Biochemist: The target is a DUF1805 domain-containing protein from Euryarchaeota.

Target sequence: MEKKPGMFEEKTPGPIPGRDEEDHPFFFEKIVLNEKEIFGYIIPIGEVNLVFARTMQGIVGCGAIDVIALEKFGIPAVKVRPVDGDSIRNIDDLLGGEVTIVNAFARDAGVFQKMSGEEAIILLS

Starting minibinder: MSELERIAEEMVKTIERIIEKGRKGESYRDEFRELVRLAGKFADAAGGDLDELLRLALAIFRAMNLSPEEREKVLKSSGRRIVEILKEALQ

Predicted complex (target, then binder):
Amino acid sequence: MEKKPGMFEEKTPGPIPGRDEEDHPFFFEKIVLNEKEIFGYIIPIGEVNLVFARTMQGIVGCGAIDVIALEKFGIPAVKVRPVDGDSIRNIDDLLGGEVTIVNAFARDAGVFQKMSGEEAIILLS
Amino acid sequence: MSELERIAEEMVKTIERIIEKGRKGESYRDEFRELVRLAGKFADAAGGDLDELLRLALAIFRAMNLSPEEREKVLKSSGRRIVEILKEALQ
Repeated sequence: MEKKPGMFEEKTPGPIPGRDEEDHPFFFEKIVLNEKEIFGYIIPIGEVNLVFARTMQGIVGCGAIDVIALEKFGIPAVKVRPVDGDSIRNIDDLLGGEVTIVNAFARDAGVFQKMSGEEAIILLS
Repeated sequence: MSELERIAEEMVKTIERIIEKGRKGESYRDEFRELVRLAGKFADAAGGDLDELLRLALAIFRAMNLSPEEREKVLKSSGRRIVEILKEALQ
């Protein structure tokens, strides 16, 4: 995973054909929870989005986030599934999503299945 | 005392600390994390289902956002139910 090389890269192919900058498909959003600023990211990948929040301790993300791979690096990580619709589309969906997979480090932080994404983000902050 | 009984005793003490901190309006986030860890250990050792323990733990976590009176009610009822589950599993 690497958002920086895709934005400033010297050699990696660009994911977006020559388009108007207003159509540029990546966004981030500031989330304020318990008076802490947390960044959420939305990266379109075809008909779905890669959506995740980075917290002080780790990551809470959509189904595309490989929480087991992150466990190998000691990074607390959590997947959520949508409660409405077929995918996590944006930050609101992430916050309201249902936690499904929790790696060992996120479990140590108190995160478990059936929590909301917002609750997981709070515990990982 | 058996390993299972020791885990249950630690859970009860953790619940008592949660209730005390809740009454004082203090954060019990660290105690919550400990409760979840112990619930996992208890379920692993007892060979049981973790679902009801975690549902009760979730209610305890969410109670931090309630008024003091509602919080105390939820903490006491959820704590009591957890203790009942532990006792049933130790029979």

Structural biologist: All structures and outcomes here are computed predictions, and none is confirmed by experiment.

Biochemist: What does F61→L do, in the binder's helix 3?

Structural biologist: F61 rests against the target's E119 and L123. The variant ranks about level with the starting design, which remains the current lead. Leucine only grazes target M115 and L123, so the ring's fuller contact seems to contribute little.

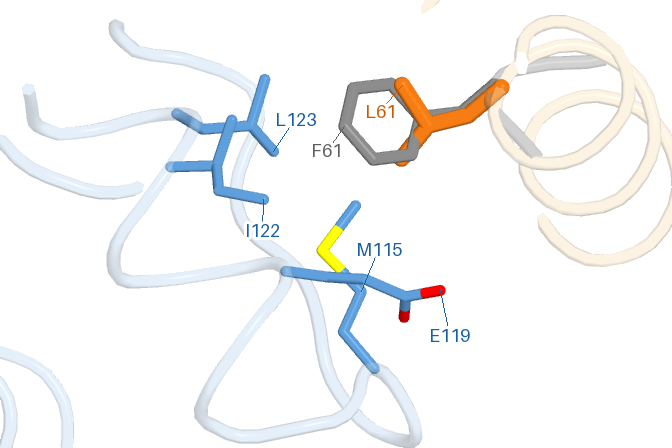
F61→L, with the old side chain in gray, the new one in orange, and target M115, E119, I122 and L123 in blue. The close-ups each come from a single predicted structure, whose polar contacts are dashed; the text goes by what most predictions agree on, which may be fewer bonds.

Biochemist: And L58→N, one turn earlier on that helix?

Structural biologist: L58 lies against the target's F112 and M115. The variant ranks far lower, and the prediction cannot place it reliably on the target. Asparagine is short and polar, so it probably neither covers these hydrophobic residues nor reaches partners that would compensate.

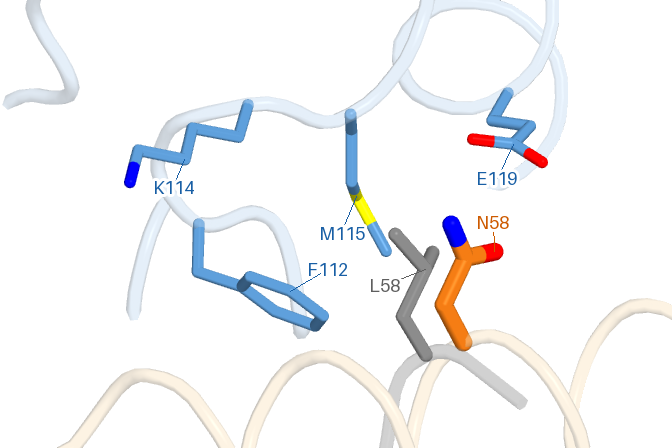
L58→N beside target F112, K114, M115 and E119.

Biochemist: What about L58→F?

Structural biologist: This puts an aromatic ring where leucine meets target F112 and M115. It is a poorer predicted binder, with no dependable pose from which to read contacts. Hydrophobicity alone appears insufficient, and the rigid ring may fit the space badly.

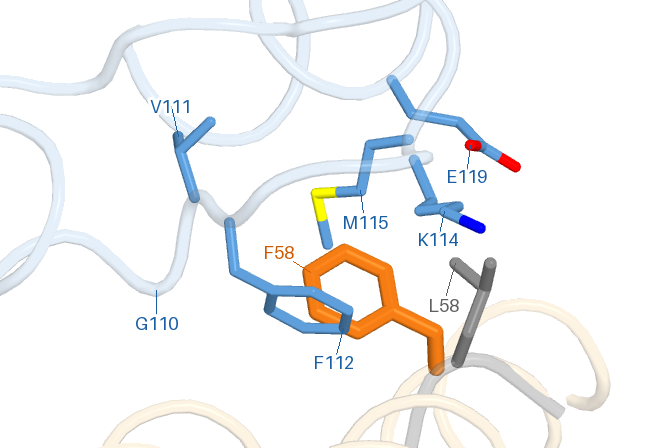
L58→F laid onto the earlier design's pose, near target F112, K114, M115 and E119.

Biochemist: Over on helix 2, how does R29→L fare?

Structural biologist: R29 leans on the target's L123. The replacement comes out ahead in the prediction, and this variant becomes the current lead. Leucine touches both I122 and L123 on a target helix, although binder F32 loses its contact with target G110. A nonpolar side chain plausibly suits that greasy pair better than a charged one does.

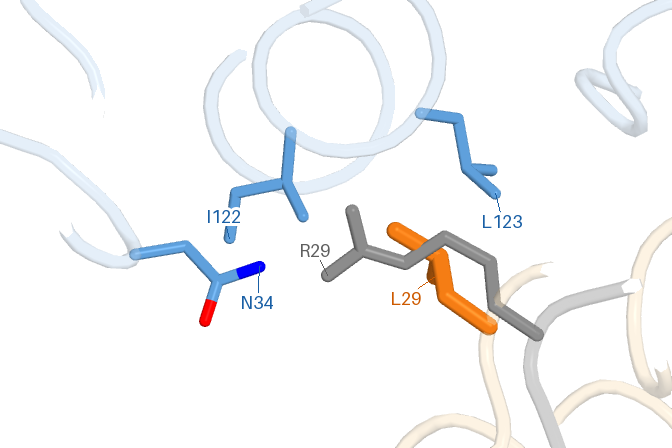
R29→L with target N34, I122 and L123.

Biochemist: With L29 in place, what does L54→Y do?

Structural biologist: L54, in helix 3, contacts the target's F112. The variant ranks lower. Tyrosine still meets F112, so the contacts don't explain the drop, though its bulk or its hydroxyl may be awkward there.

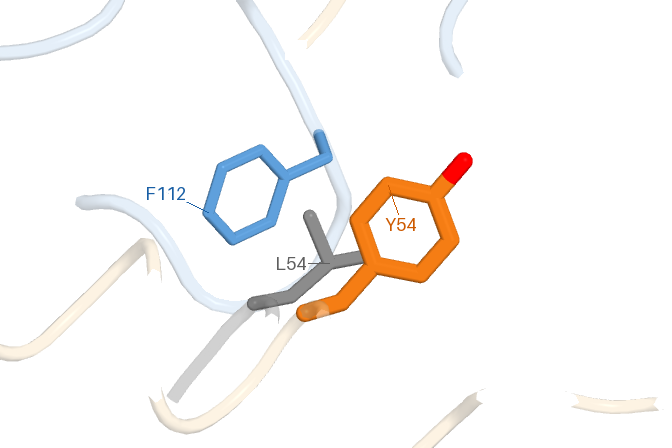
L54→Y next to target F112.

Biochemist: How does L58→V compare?

Structural biologist: It shortens the side chain lying on target F112 and M115, and is computed to be strongly unfavorable. No trustworthy bound arrangement emerges. Valine branches close to the backbone, so it probably falls short of that surface, and it is also less suited to a helix than leucine.

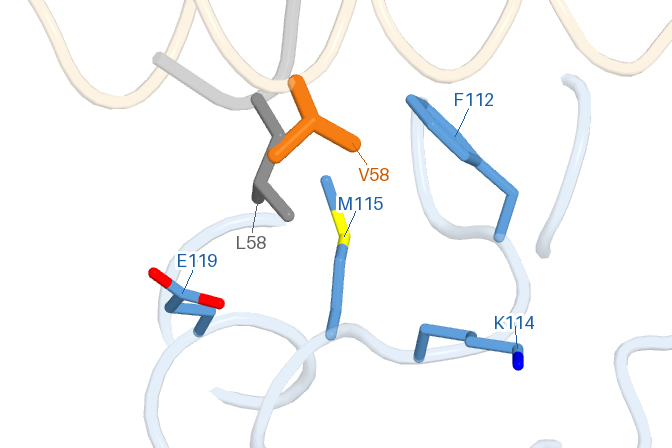
L58→V among target F112, K114, M115 and E119.

Biochemist: R55→D reverses a charge on helix 3. What happens?

Structural biologist: R55 has no consistent contact with the target. The variant ranks higher and takes over as the current lead. D55 forms a salt bridge with K114 in a target loop. The likely benefit is an attraction where arginine may have been repelled by the lysine, so even a position without contacts can matter.

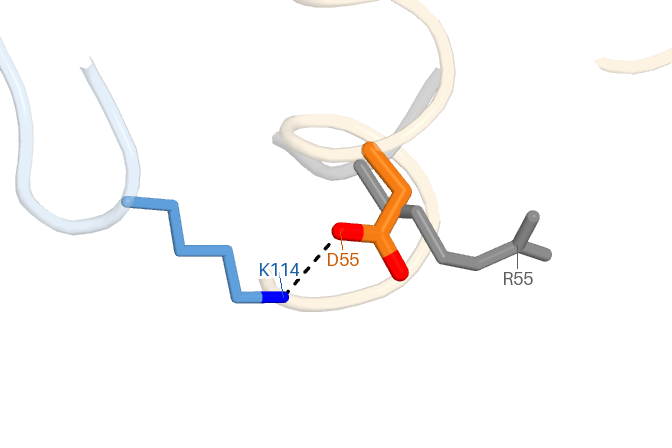
R55→D and target K114.

Biochemist: What about V36→Y, in helix 2?

Structural biologist: In the current lead, V36 sits against G110 and F112 of the target's loop. Tyrosine comes out far behind in the prediction, and the binder's placement becomes uncertain. The helix probably passes too close to the loop to accommodate a large ring.

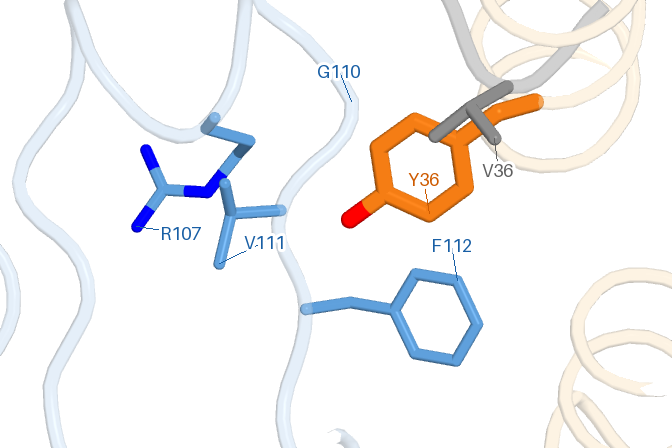
V36→Y with target R107, G110, V111 and F112.

Biochemist: And R62→Y, in helix 3?

Structural biologist: R62 lies along the target's E119 and forms a salt bridge with it. This variant is a much poorer predicted binder, without a reliable pose. Tyrosine cannot supply the positive charge, which suggests that the pairing with glutamate helps hold helix 3 in position.

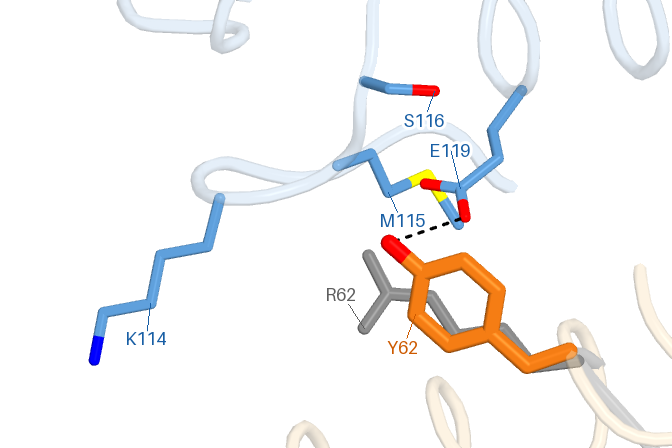
R62→Y near target K114, M115, S116 and E119.

Biochemist: What follows from L58→A?

Structural biologist: Leucine's contacts here are still target F112 and M115. Alanine ranks far lower. It keeps F112 but loses M115, and binder D55 no longer pairs with target K114, while binder F61 picks up target I122. A methyl group presumably leaves a gap, and the changes nearby suggest that the helix shifts in response.

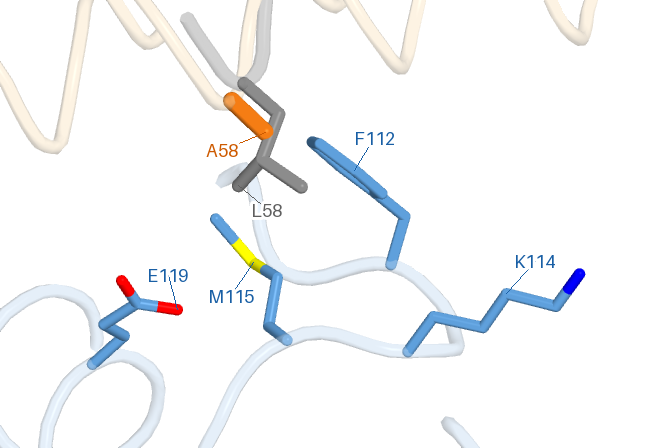
L58→A facing target F112, K114, M115 and E119.

Biochemist: How about V36→G?

Structural biologist: That removes the side chain touching target G110 and F112. The variant ranks far higher and becomes the current lead. Glycine only brushes those residues, but its neighbors rearrange. Binder R33 gains hydrogen bonds to the target backbone at I122 and S125 while giving up the one to A109. Binder R37 now meets target D108, and binder L29 loses target L123.

Glycine usually costs helix stability, but here it probably lets helix 2 settle closer to the target. That reading also fits the result with tyrosine.

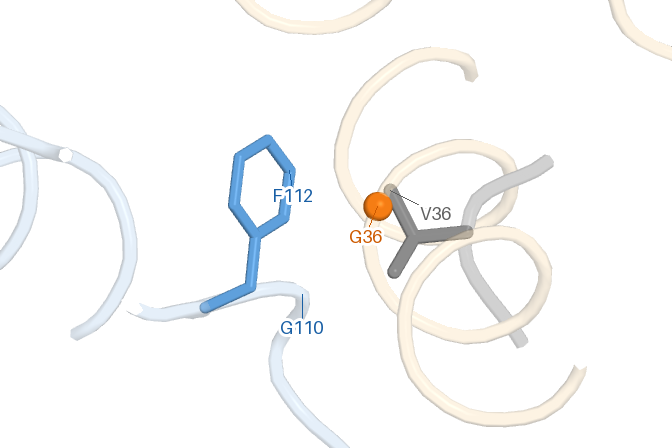
V36→G opposite target G110 and F112.

Biochemist: One turn along, what does G40→N do?

Structural biologist: G40 makes no persistent contact with the target. The replacement is computed to be favorable and is carried into the current lead. N40 rests on target R107 and hydrogen-bonds to the backbone of target R107 and V111, while its own backbone also bonds to R107. Binder L58 additionally touches target K114. The small amide seems well matched to exposed backbone groups that glycine cannot reach.

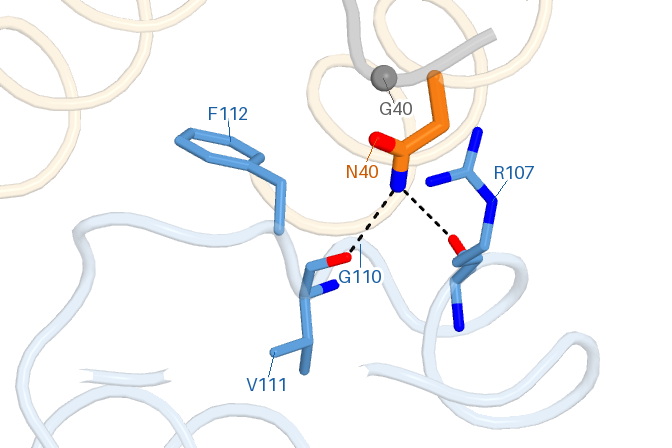
G40→N alongside target R107, G110, V111 and F112.

Biochemist: What is the effect of R37→K?

Structural biologist: R37, in helix 2, lies against the target's D108. The ranking is essentially unchanged, so the current lead keeps arginine. Lysine makes the same contact, suggesting that either long, positive side chain serves beside this acidic residue.

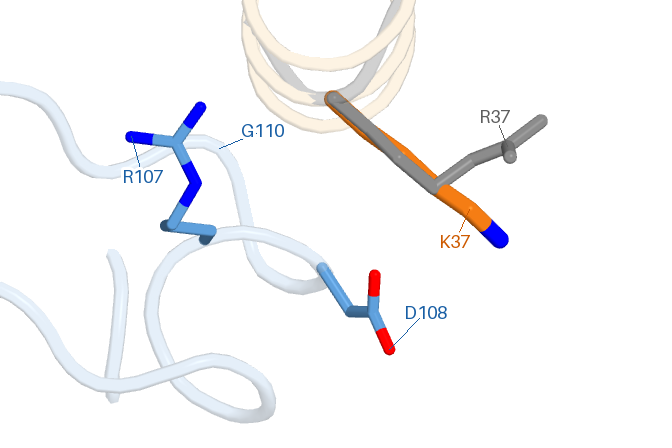
R37→K with target R107, D108 and G110.

Biochemist: And D44→S, farther along helix 2?

Structural biologist: D44 forms a salt bridge with the target's R107. The variant comes out about even and is not carried forward. Serine has no stable target contact, and the bond from binder N40's backbone to R107 disappears too. These interactions apparently add little, perhaps because water competes for them.

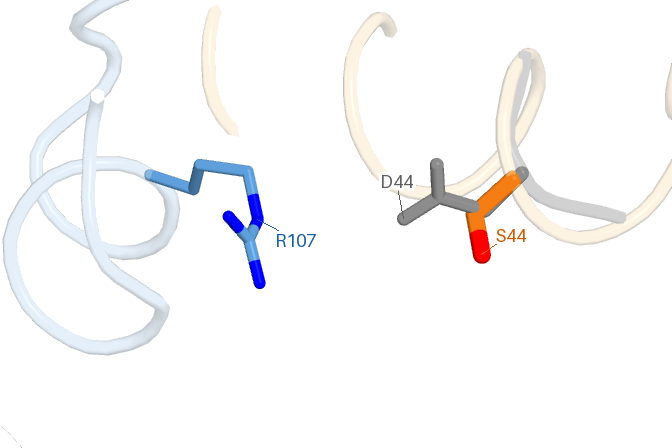
D44→S beside target R107.

Biochemist: Where does R33→Y rank?

Structural biologist: From helix 2, R33 hydrogen-bonds to the target backbone at I122, L123 and S125, and also leans on L123. The variant falls far behind the current lead in the prediction. Tyrosine is left touching only target A109. Arginine can donate hydrogen bonds in several directions, which probably suits the carbonyls at the end of the target's helix in a way that a lone hydroxyl cannot match.

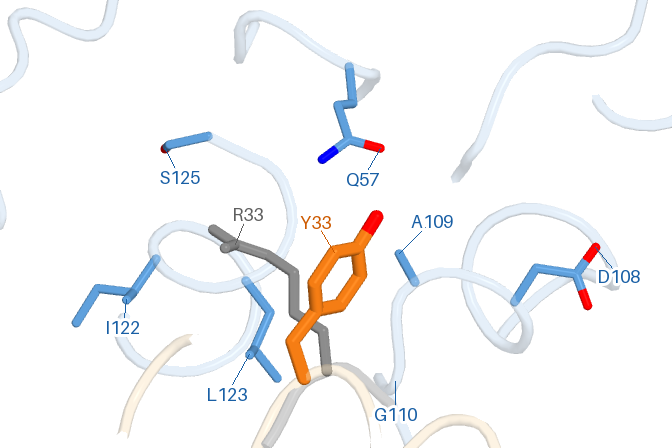
R33→Y with target residues including A109, I122, L123 and S125.

Biochemist: What does L58→Q give?

Structural biologist: L58 now touches target F112, K114 and M115. Glutamine ranks about the same, and leucine stays. Q58 retains the F112 contact and hydrogen-bonds to target E119 and the backbone of K114. Being longer than asparagine, it may reach polar partners that offset the lost hydrophobic contact. The two are assessed in different backgrounds, however, so length may not be the whole explanation.

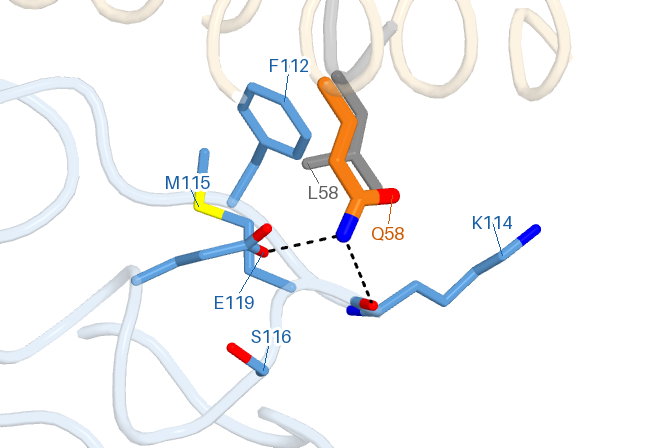
L58→Q amid target F112, K114, M115, S116 and E119.

Biochemist: How does L54→M fare?

Structural biologist: L54 sits against the target's F112. The replacement is computed to be roughly neutral, leaving the current lead as it is. Methionine keeps that contact, though binder D51 loses its salt bridge with target K114. A flexible nonpolar chain seems to stand in for leucine more readily than tyrosine's ring does.

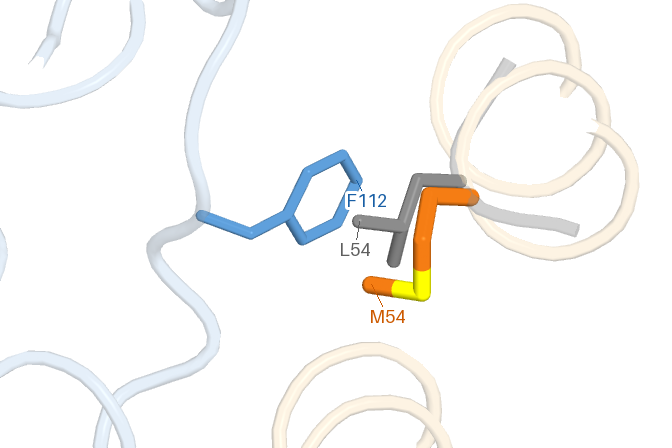
L54→M and target F112.

Biochemist: And D51→P, in helix 3?

Structural biologist: D51 pairs with the target's K114 through a salt bridge. The ranking hardly moves, so aspartate is retained. Proline makes no lasting target contact, and binder L58 loses touch with K114. Binder D55 may be partner enough for that lysine, and proline is probably tolerated because it lies near the start of the helix.

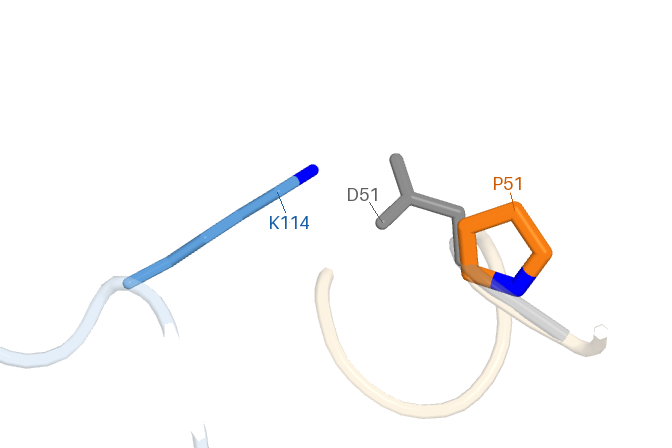
D51→P near target K114.

Biochemist: Which design ranks highest overall?

Structural biologist: The one carrying R29→L + V36→G + G40→N + R55→D. It is a far better predicted binder than the start, and its interface is modelled with confidence.

Final sequence: MSELERIAEEMVKTIERIIEKGRKGESYLDEFRELGRLANKFADAAGGDLDELLDLALAIFRAMNLSPEEREKVLKSSGRRIVEILKEALQ

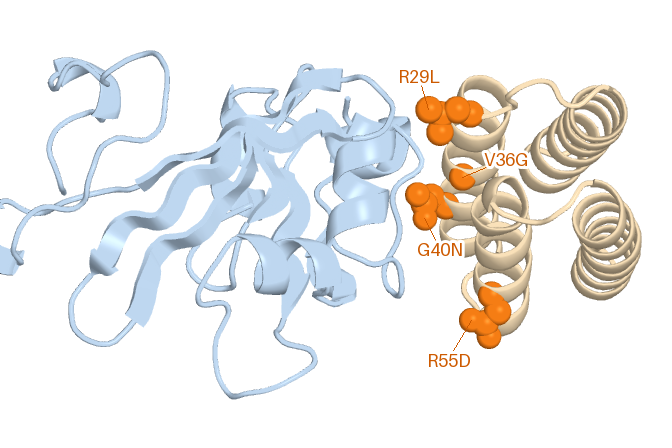
The whole final complex, with the target in pale blue, the binder in pale orange, and side chains that differ from the start as orange spheres.

Biochemist: So what does this target want from a binder?

Structural biologist: The predictions favor a hydrophobic center covering the target's F112, M115, I122 and L123. The binder supplies it with L29 and F32 from helix 2, and L54, A57, L58 and F61 from helix 3. Position 29 prefers leucine to arginine, and position 54 accepts leucine or methionine. Position 58 appears to need both reach and fit: leucine serves, as does glutamine in the final background, while asparagine, valine, alanine and phenylalanine rank lower.

Where helix 2 passes the target's loop, they favor glycine at binder position 36, apparently for clearance, and asparagine at 40 to bond with the target backbone. They also favor binder R33 for backbone hydrogen bonds near the target's C terminus, R62 opposite target E119, and D55 opposite target K114. The salt bridges from binder D44 and D51 each seem dispensable, and positions 37 and 61 tolerate lysine and leucine, respectively.

The things to avoid in the binder, on these predictions, are aromatic bulk at 36, 54 or 58, a short side chain at 58, and trading the arginine at 33 or 62 for tyrosine.